# Shaping a nanobody against an N-acetyltransferase

The target is an N-acetyltransferase, or possibly one domain of it. The site combines a helical surface with neighbouring loops and strands. The binder is a 112-residue nanobody (VHH), and both chains are numbered sequentially, without an antibody numbering scheme. Every structure and binding effect described here is computed, not measured.

Target sequence: MNIDSLMIDEISELYKSVGWTNYTKDTARLARAFEQSESLIKRNGEGKIIGIVRWITDFATIAFIQDILIHPRYQRQGIGKVLLNEALEKITSYGPVQIELLTDDTEKTKKFYESVGFVQVKEMGGISYVIDTRRKKVLFGNDK

Starting nanobody: EVQLVESGGGLVQAGGSLRLSCVASGITISNDFLAWYRQPPGNERDWVATIHKSTLVYADSVKGRFTVSRDNAKNTLYLQMNSLEPEDTATYYCWDLDHDIWGQGTLVTVSS

Structure prediction before any mutation:
Amino acid sequence: MNIDSLMIDEISELYKSVGWTNYTKDTARLARAFEQSESLIKRNGEGKIIGIVRWITDFATIAFIQDILIHPRYQRQGIGKVLLNEALEKITSYGPVQIELLTDDTEKTKKFYESVGFVQVKEMGGISYVIDTRRKKVLFGNDK
Amino acid sequence: EVQLVESGGGLVQAGGSLRLSCVASGITISNDFLAWYRQPPGNERDWVATIHKSTLVYADSVKGRFTVSRDNAKNTLYLQMNSLEPEDTATYYCWDLDHDIWGQGTLVTVSS
């Protein structure tokens, strides 16, 4: 999805509302993220952004769902599941693709993603590996 | 005039069934996010169920007993309520998120 400066401010307000402040301290980085990914944005009747699903894809082999967020006043009203299903419909229109995400290990989150057809990677006989560079000062150590 | 009008409320004994209707005029609701809410006497409005396209979502308190559906040809949202309990007593409202419009409500009273 292409994002202009006015829209990135609206998007940033939604991120702030759910406490995801790392995205809002560098709006240029947030704008690049949205320019290089796909998203669905849900607005209410007054035009306010109340929900976002964002995913990264090559349109051929894989999609990674990076962000799903709903404004606190609109949570637990079925909006998250609606948007996720819409995103899954759009992603599956690319053809057979592997759809992945990384999320909290909580019963509530497990129920949410299983309700739309996800299974844990371990149930498919696999595991995931990660390096989280967002928590380190330098990529290869603390000296340099 | 854009409006949503609920109907089908009334008095029913516990264990009974009712079907509520929400007829839209002045807008087409076929692709909208639509929801049912209810407001028990003296309490705040609670979410009941949501429909958008083929996605249906229910509050835990009504799962297995209530069914939301839509008839696009009639521009109407439905709530089928089965196995009614006294705790289901409330004024039921339909809501269109995309147009931010509420209906006027229809009263459901479930007697024991």

In the starting model, binder residues F33 (CDR1) and H52, T55 and V57 (CDR2) lie along the target's helix around V82. The binder's Y37, W47 and T50 meet the loop containing target Q77, while CDR3 reaches target Y74 and the stretch from K42 to I50. Each round mutates the current lead, initially this design, and is compared with it.

## 1. H52→S and H99→N

What happens when the binder takes H52→S in CDR2 together with H99→N in CDR3?

The modelled interface deteriorates sharply, and the current lead stays. Binder H52 rests against target V82 and hydrogen-bonds to E86, whereas binder H99 only grazes target G45. The variant cannot be placed reliably, so its contacts are unknown. Serine may be too short to do the work of H52, but this round cannot separate the mutations.

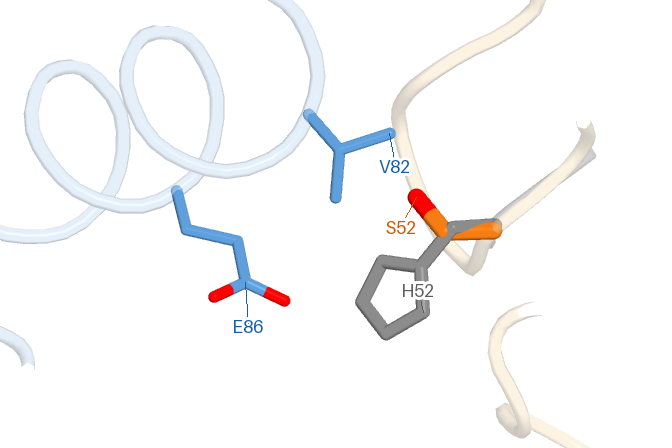
Binder mutation H52→S near target V82 and E86, with the variant laid onto the earlier design's pose, the old side chain gray, the new one orange and target residues blue. Only one of the repeated predictions is pictured each time, with dashes for its possible hydrogen bonds; only those that persist from model to model count as bonds in the text.

## 2. T55→Q

How does T55→Q, a longer polar side chain in CDR2, affect the design?

The predicted effect is neutral, and the mutation is not kept. Threonine touches target K81 and V82 and hydrogen-bonds to N85. Glutamine still bonds to N85, now also lies against it, and adds a hydrogen bond to the V82 backbone, but it leaves K81. The gains may be offset by that loss and by the cost of ordering a flexible side chain.

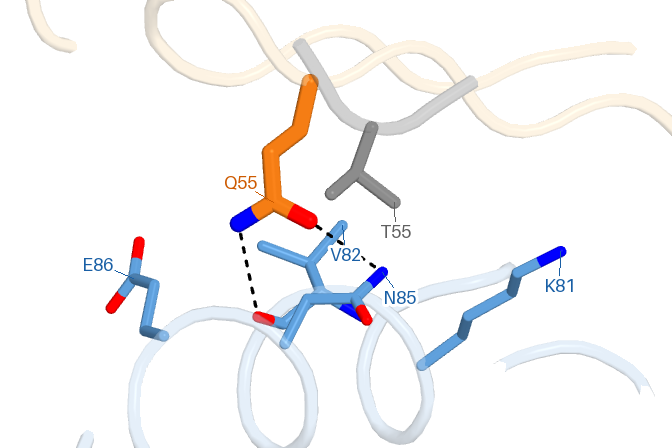
Binder mutation T55→Q with target K81, V82, N85 and E86.

## 3. T55→I and D100→S

What follows from pairing T55→I in CDR2 with D100→S in CDR3?

The pair is expected to enhance affinity, and the variant becomes the current lead. Isoleucine gives up threonine's contact with target K81 and its hydrogen bond to N85, and sits against V82 and N85. Binder D100 lies near target E46, placing negative charges together. Serine instead hydrogen-bonds to E46 and to the backbone of G45, which it also touches.

Elsewhere, binder F33 loses target G78 and binder W47 loses target R76. Relief of repulsion and better nonpolar contact are both plausible causes, and neither mutation can claim the credit alone.

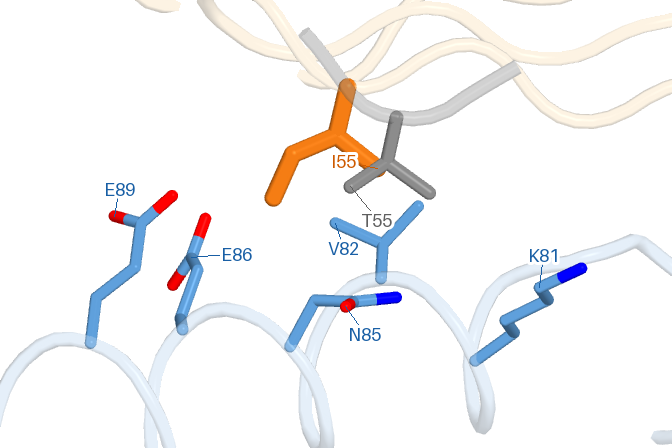
Binder mutation T55→I with target K81, V82, N85, E86 and E89.

## 4. I55→L

Does I55→L, a swap between isomers in CDR2, make a difference?

Leucine underperforms in silico, so isoleucine stays. Both touch target V82, but leucine trades N85 for K81. The side chains have the same size and branch at different carbons, which suggests that shape matters here and that contact toward N85 is the more useful.

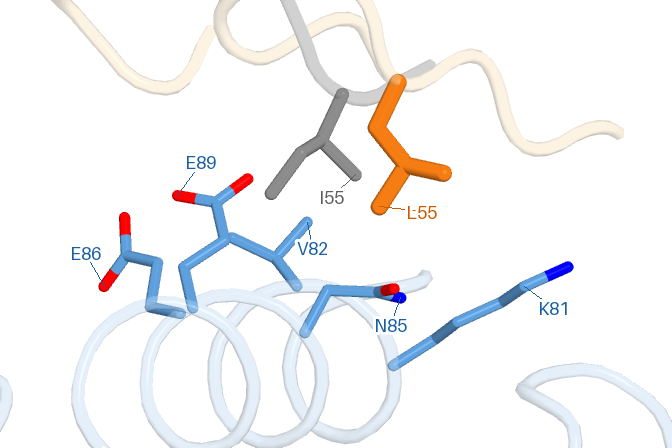
Binder mutation I55→L with target K81, V82, N85, E86 and E89.

## 5. W95→V and L97→T

How does CDR3 respond to the smaller side chains of W95→V and L97→T?

The modelled interaction gets much weaker, and neither mutation is kept. In the current lead, binder W95 and L97 both lie against target Y74. L97 also touches target K42 and N44 and makes a backbone-to-backbone hydrogen bond with G45. No trustworthy binding arrangement emerges for the variant. Removing so much nonpolar surface probably undermines the loop's hold, though the share of each mutation is unknown.

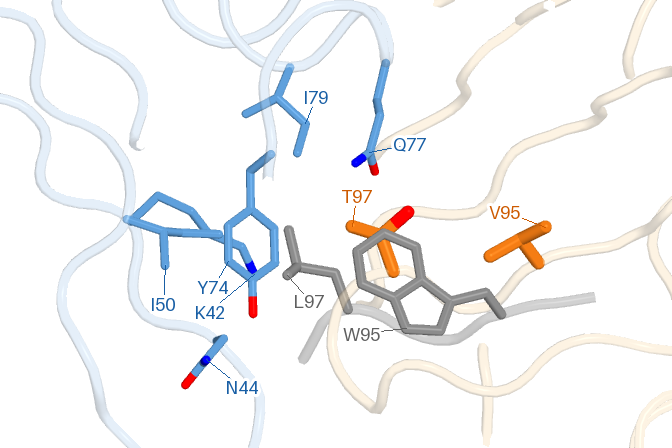
Binder mutations W95→V and L97→T with target K42, N44, I50, Y74, Q77 and I79.

## 6. L97→G

What does L97→G do on its own in CDR3?

It is expected to reduce affinity greatly, and the current lead is unchanged. Again the model finds no dependable placement. Glycine could in principle keep the backbone hydrogen bond to target G45, but it has no side chain to set against K42, N44 and Y74, and it makes the loop more flexible. The leucine therefore appears to anchor CDR3.

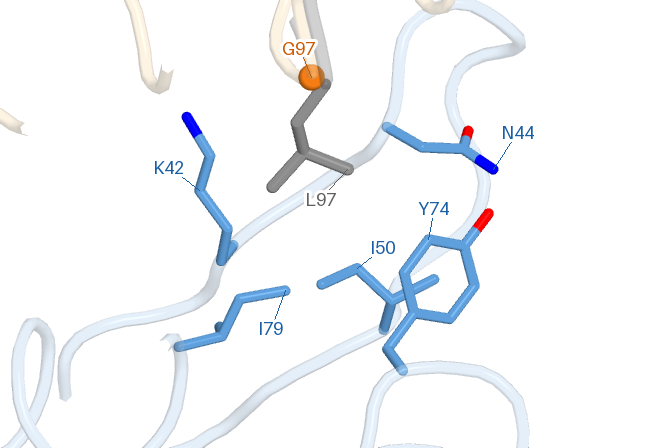
Binder mutation L97→G near target K42, N44, I50, Y74 and I79, with the variant laid onto the earlier design's pose.

## 7. T50→S and S100→N

How does the design fare with T50→S in CDR2 and S100→N in CDR3?

The predicted effect is negative, so both are set aside. Serine at binder position 50 preserves the hydrogen bond to the target's Q77 backbone. Asparagine at 100 still bonds to target E46, but loses both the close contact and the backbone hydrogen bond with G45.

Contacts also shift elsewhere: binder F33 gains target G78 as binder W47 loses it, and binder L97 trades target K42 for I79. Losing G45 is a plausible cause, although threonine's missing methyl group may matter too.

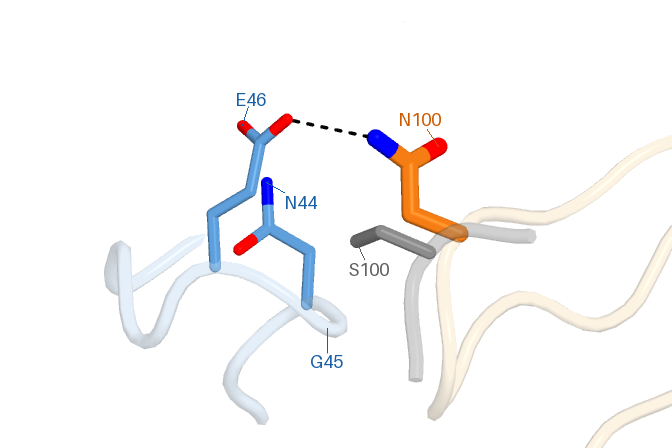
Binder mutation S100→N with target N44, G45 and E46.

## 8. K53→G

What comes of K53→G, which removes a charged side chain from CDR2?

The modelled interface improves, and G53 joins the current lead. Neither lysine nor glycine makes a lasting contact with the target, and the only gain is between binder L97 and target I79. The contacts do not really explain the result. Glycine may let CDR2 adopt a more comfortable turn, but that is conjecture.

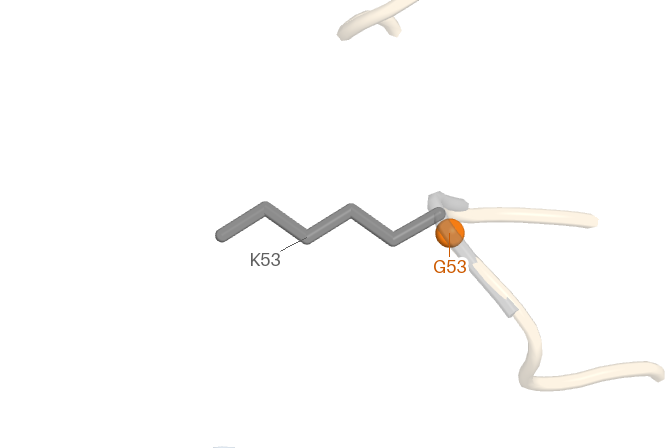
Binder mutation K53→G, with no target residue close enough to be drawn.

## 9. F33→I

What is the effect of F33→I, an aromatic-to-aliphatic change in CDR1?

Isoleucine outperforms phenylalanine in silico and is carried forward. By now the phenylalanine touches target K42, V82 and L83, and isoleucine keeps K42 and V82 while losing L83. New contacts therefore do not account for the gain. A more compact nonpolar side chain may simply fit this space with less strain.

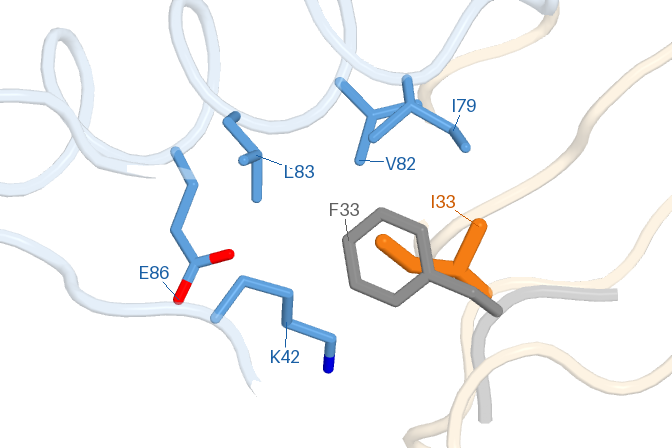
Binder mutation F33→I with target K42, I79, V82, L83 and E86.

## 10. I33→Q

How does the same CDR1 position take the polar substitution I33→Q?

The predicted effect is strongly negative, and isoleucine remains. Glutamine still touches target V82 and replaces the nonpolar contact with K42 by a hydrogen bond. Further contacts appear: binder H52 bonds to target K42, binder I55 touches target E86, and binder D60 forms a salt bridge with target K111.

Meanwhile, binder W95 loses target Y74 and I79, and binder L97 also loses I79. The amide seems to disturb the nonpolar centre of the interface, at a cost the new polar contacts cannot repay.

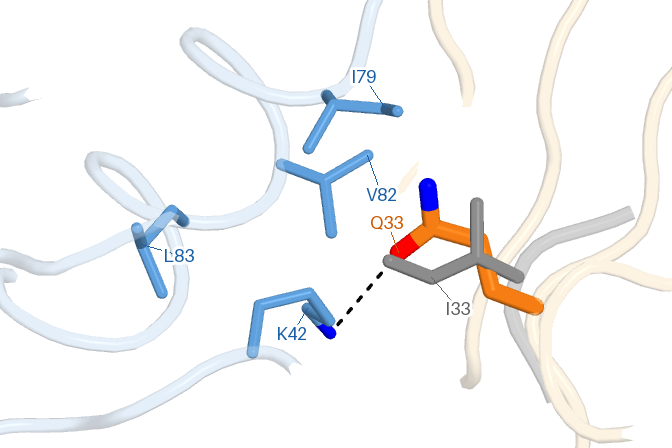
Binder mutation I33→Q with target K42, I79, V82 and L83.

## 11. H99→N

What does H99→N in CDR3 do without an accompanying mutation?

The modelled interaction is essentially unchanged, and the current lead keeps histidine. Either residue only brushes target G45. This points to H52→S as the likely cause of the loss in round 1, although the surrounding design has changed since then.

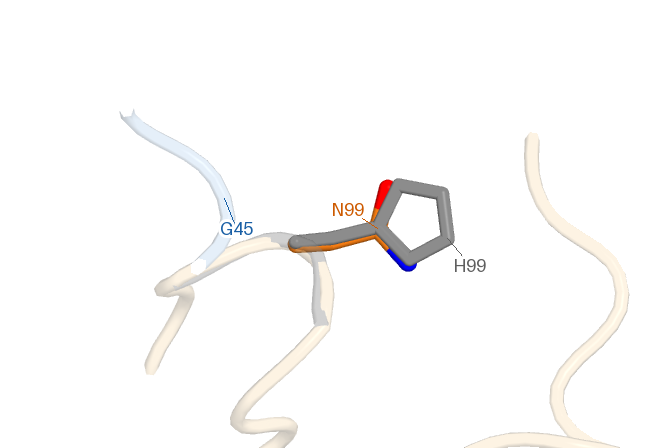
Binder mutation H99→N with target G45.

## 12. S100→F

How does S100→F, which puts an aromatic ring in CDR3, compare?

The modelled interface deteriorates, so serine stays. In the current lead, serine touches target G45 and hydrogen-bonds to its backbone. Phenylalanine spreads across N44, G45 and E46, but loses that bond. At the same time, binder W95 loses target I79, and binder L97 loses target K42 and I50. The ring may be gaining a polar surface at the price of nudging CDR3 out of its seat.

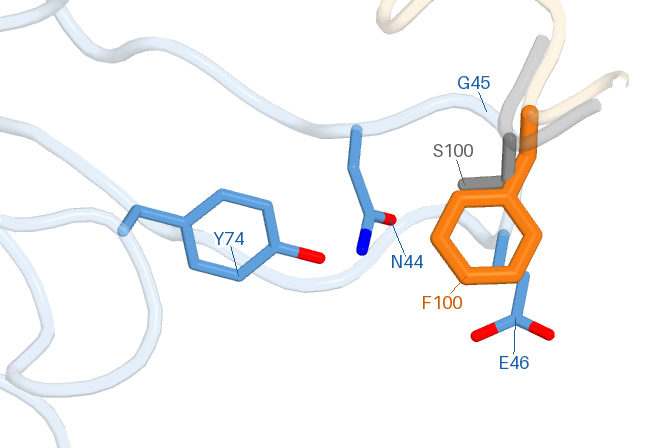
Binder mutation S100→F with target N44, G45, E46 and Y74.

## 13. L97→I

What happens with L97→I, which moves the branch point of this CDR3 side chain?

Affinity is expected to fall, and leucine is retained. Leucine now reaches target K42, N44, I50, Y74 and I79. Isoleucine keeps only I79 and the backbone hydrogen bond to G45, while binder W95 loses target I79. Together with the glycine result, this suggests that the pocket needs leucine's shape as well as its nonpolar character.

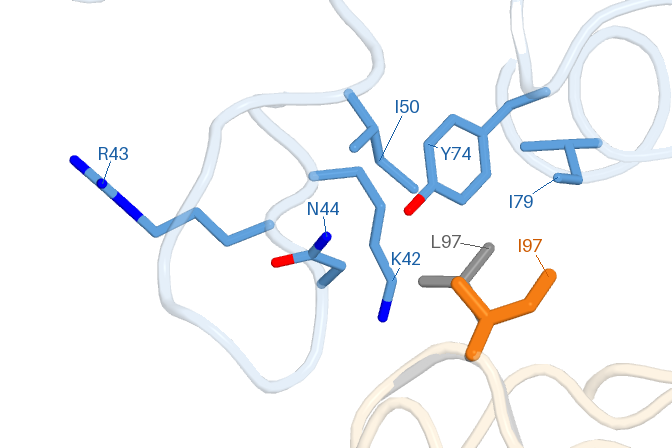
Binder mutation L97→I with target K42, R43, N44, I50, Y74 and I79.

## 14. H99→Q

How does the design respond to H99→Q in CDR3?

Glutamine performs about as well as histidine in silico and is not adopted. Like histidine and asparagine, it has only a glancing contact with target G45. The side chain at this position appears to contribute little, at least among these polar residues.

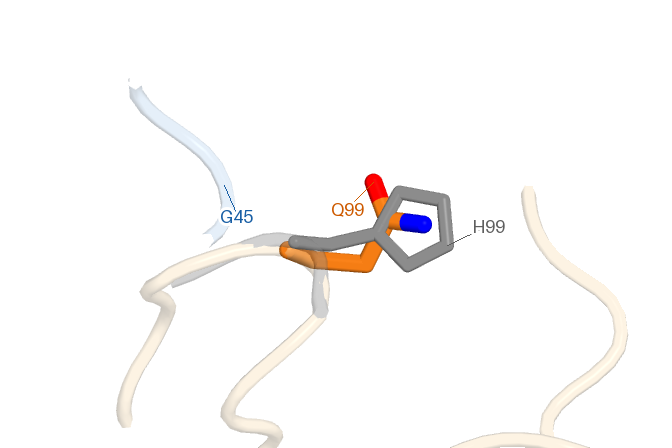
Binder mutation H99→Q with target G45.

## 15. I55→F

What results from I55→F, a larger, aromatic side chain in CDR2?

The modelled interaction gets stronger, and this variant becomes the current lead. Phenylalanine keeps target V82 and N85 and extends to E89, a further turn along the helix. Binder I33 also gains target I79 and L83, and binder T50 gains target V82.

A flat ring can cover the carbon-rich parts of polar side chains, and here it may help settle the nanobody against the helix. That fits the leucine result, where shifting away from N85 is unfavourable.

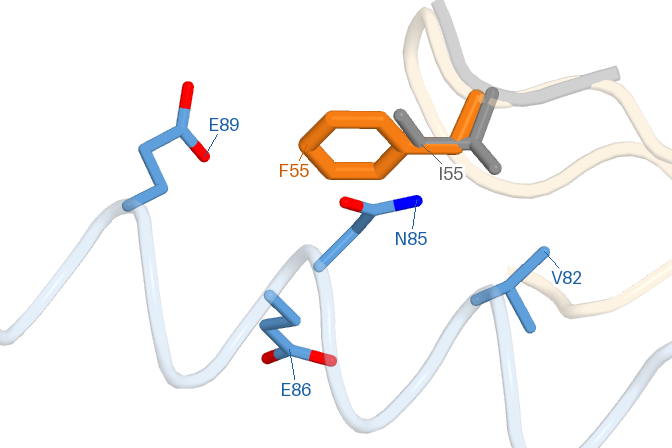
Binder mutation I55→F with target V82, N85, E86 and E89.

## 16. H52→F

How does H52→F, exchanging one ring for another in CDR2, turn out?

The variant underperforms in silico, and histidine stays. Both rings lie against target V82 and E86, but phenylalanine cannot hydrogen-bond to E86. Binder F55 gains target E86, while binder I33 loses target L83 and binder T50 loses target V82. Histidine probably suits this position because it offers both a ring and a polar partner for the carboxylate, a combination that serine also lacks.

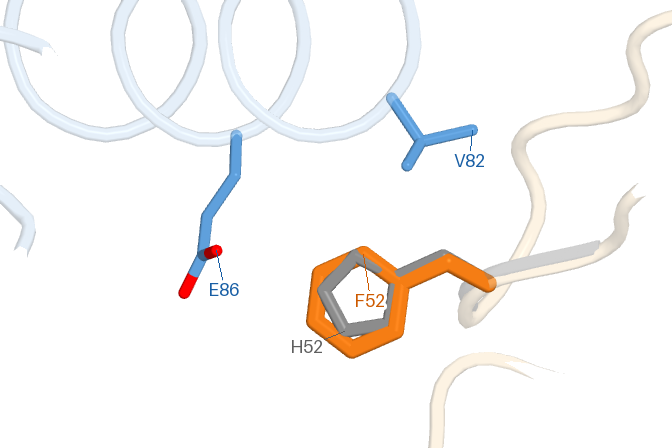
Binder mutation H52→F with target V82 and E86.

## 17. L97→H and S100→L

What do L97→H and S100→L do together in CDR3?

They are expected to reduce affinity drastically, and the current lead stands. The model cannot settle on a credible complex, so no new contacts can be assigned. Histidine brings a polar ring to the position that fills the pocket by target I50, Y74 and I79, and leucine lacks serine's hydroxyl for the target's G45 backbone. Earlier rounds make either a plausible cause.

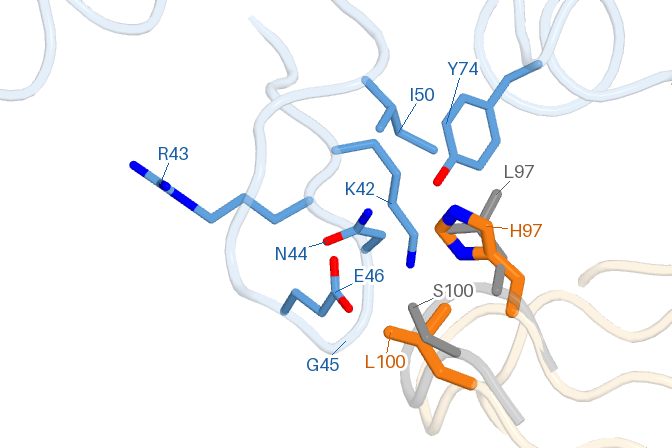
Binder mutations L97→H and S100→L with target K42, R43, N44, G45, E46, I50 and Y74.

## The resulting design

The best design overall comes from round 15 and carries F33→I, K53→G, T55→F and D100→S. It far outperforms the starting nanobody in silico, and its interface is predicted with confidence.

Final nanobody: EVQLVESGGGLVQAGGSLRLSCVASGITISNDILAWYRQPPGNERDWVATIHGSFLVYADSVKGRFTVSRDNAKNTLYLQMNSLEPEDTATYYCWDLDHSIWGQGTLVTVSS

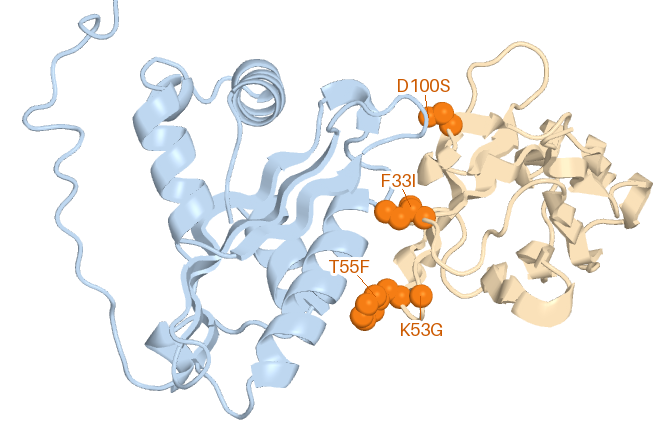
The whole final complex, with the target pale blue, the binder pale orange and the side chains that differ from the start as orange spheres.

## What this target wants from a binder

The predictions favor a closely fitted nonpolar centre. Leucine at binder position 97 fills the space among target K42, N44, I50, Y74 and I79, with binder W95 alongside it, while a compact isoleucine at 33 meets target K42, I79, V82 and L83. Along the helix, they favor histidine at binder position 52 to bond with target E86, phenylalanine at 55 to cover target V82, N85 and E89, and glycine at 53 for reasons that remain unclear.

At the edge, a small serine at binder position 100 suits the target's G45 backbone, and position 99 tolerates the polar residues tried. Binder Y37, W47 and T50 hydrogen-bond to target Q77, V57 lies against target G78 and K81, and D98 forms a salt bridge with target K42, though none of these is tested alone.

The predictions argue against shrinking or reshaping binder L97, putting polar glutamine at 33, using leucine at 55, removing the hydrogen bond from 52, or placing bulk at 100. A negative charge beside target E46 is probably best avoided too. Extra contacts are not expected to help when they come at the expense of the nonpolar centre.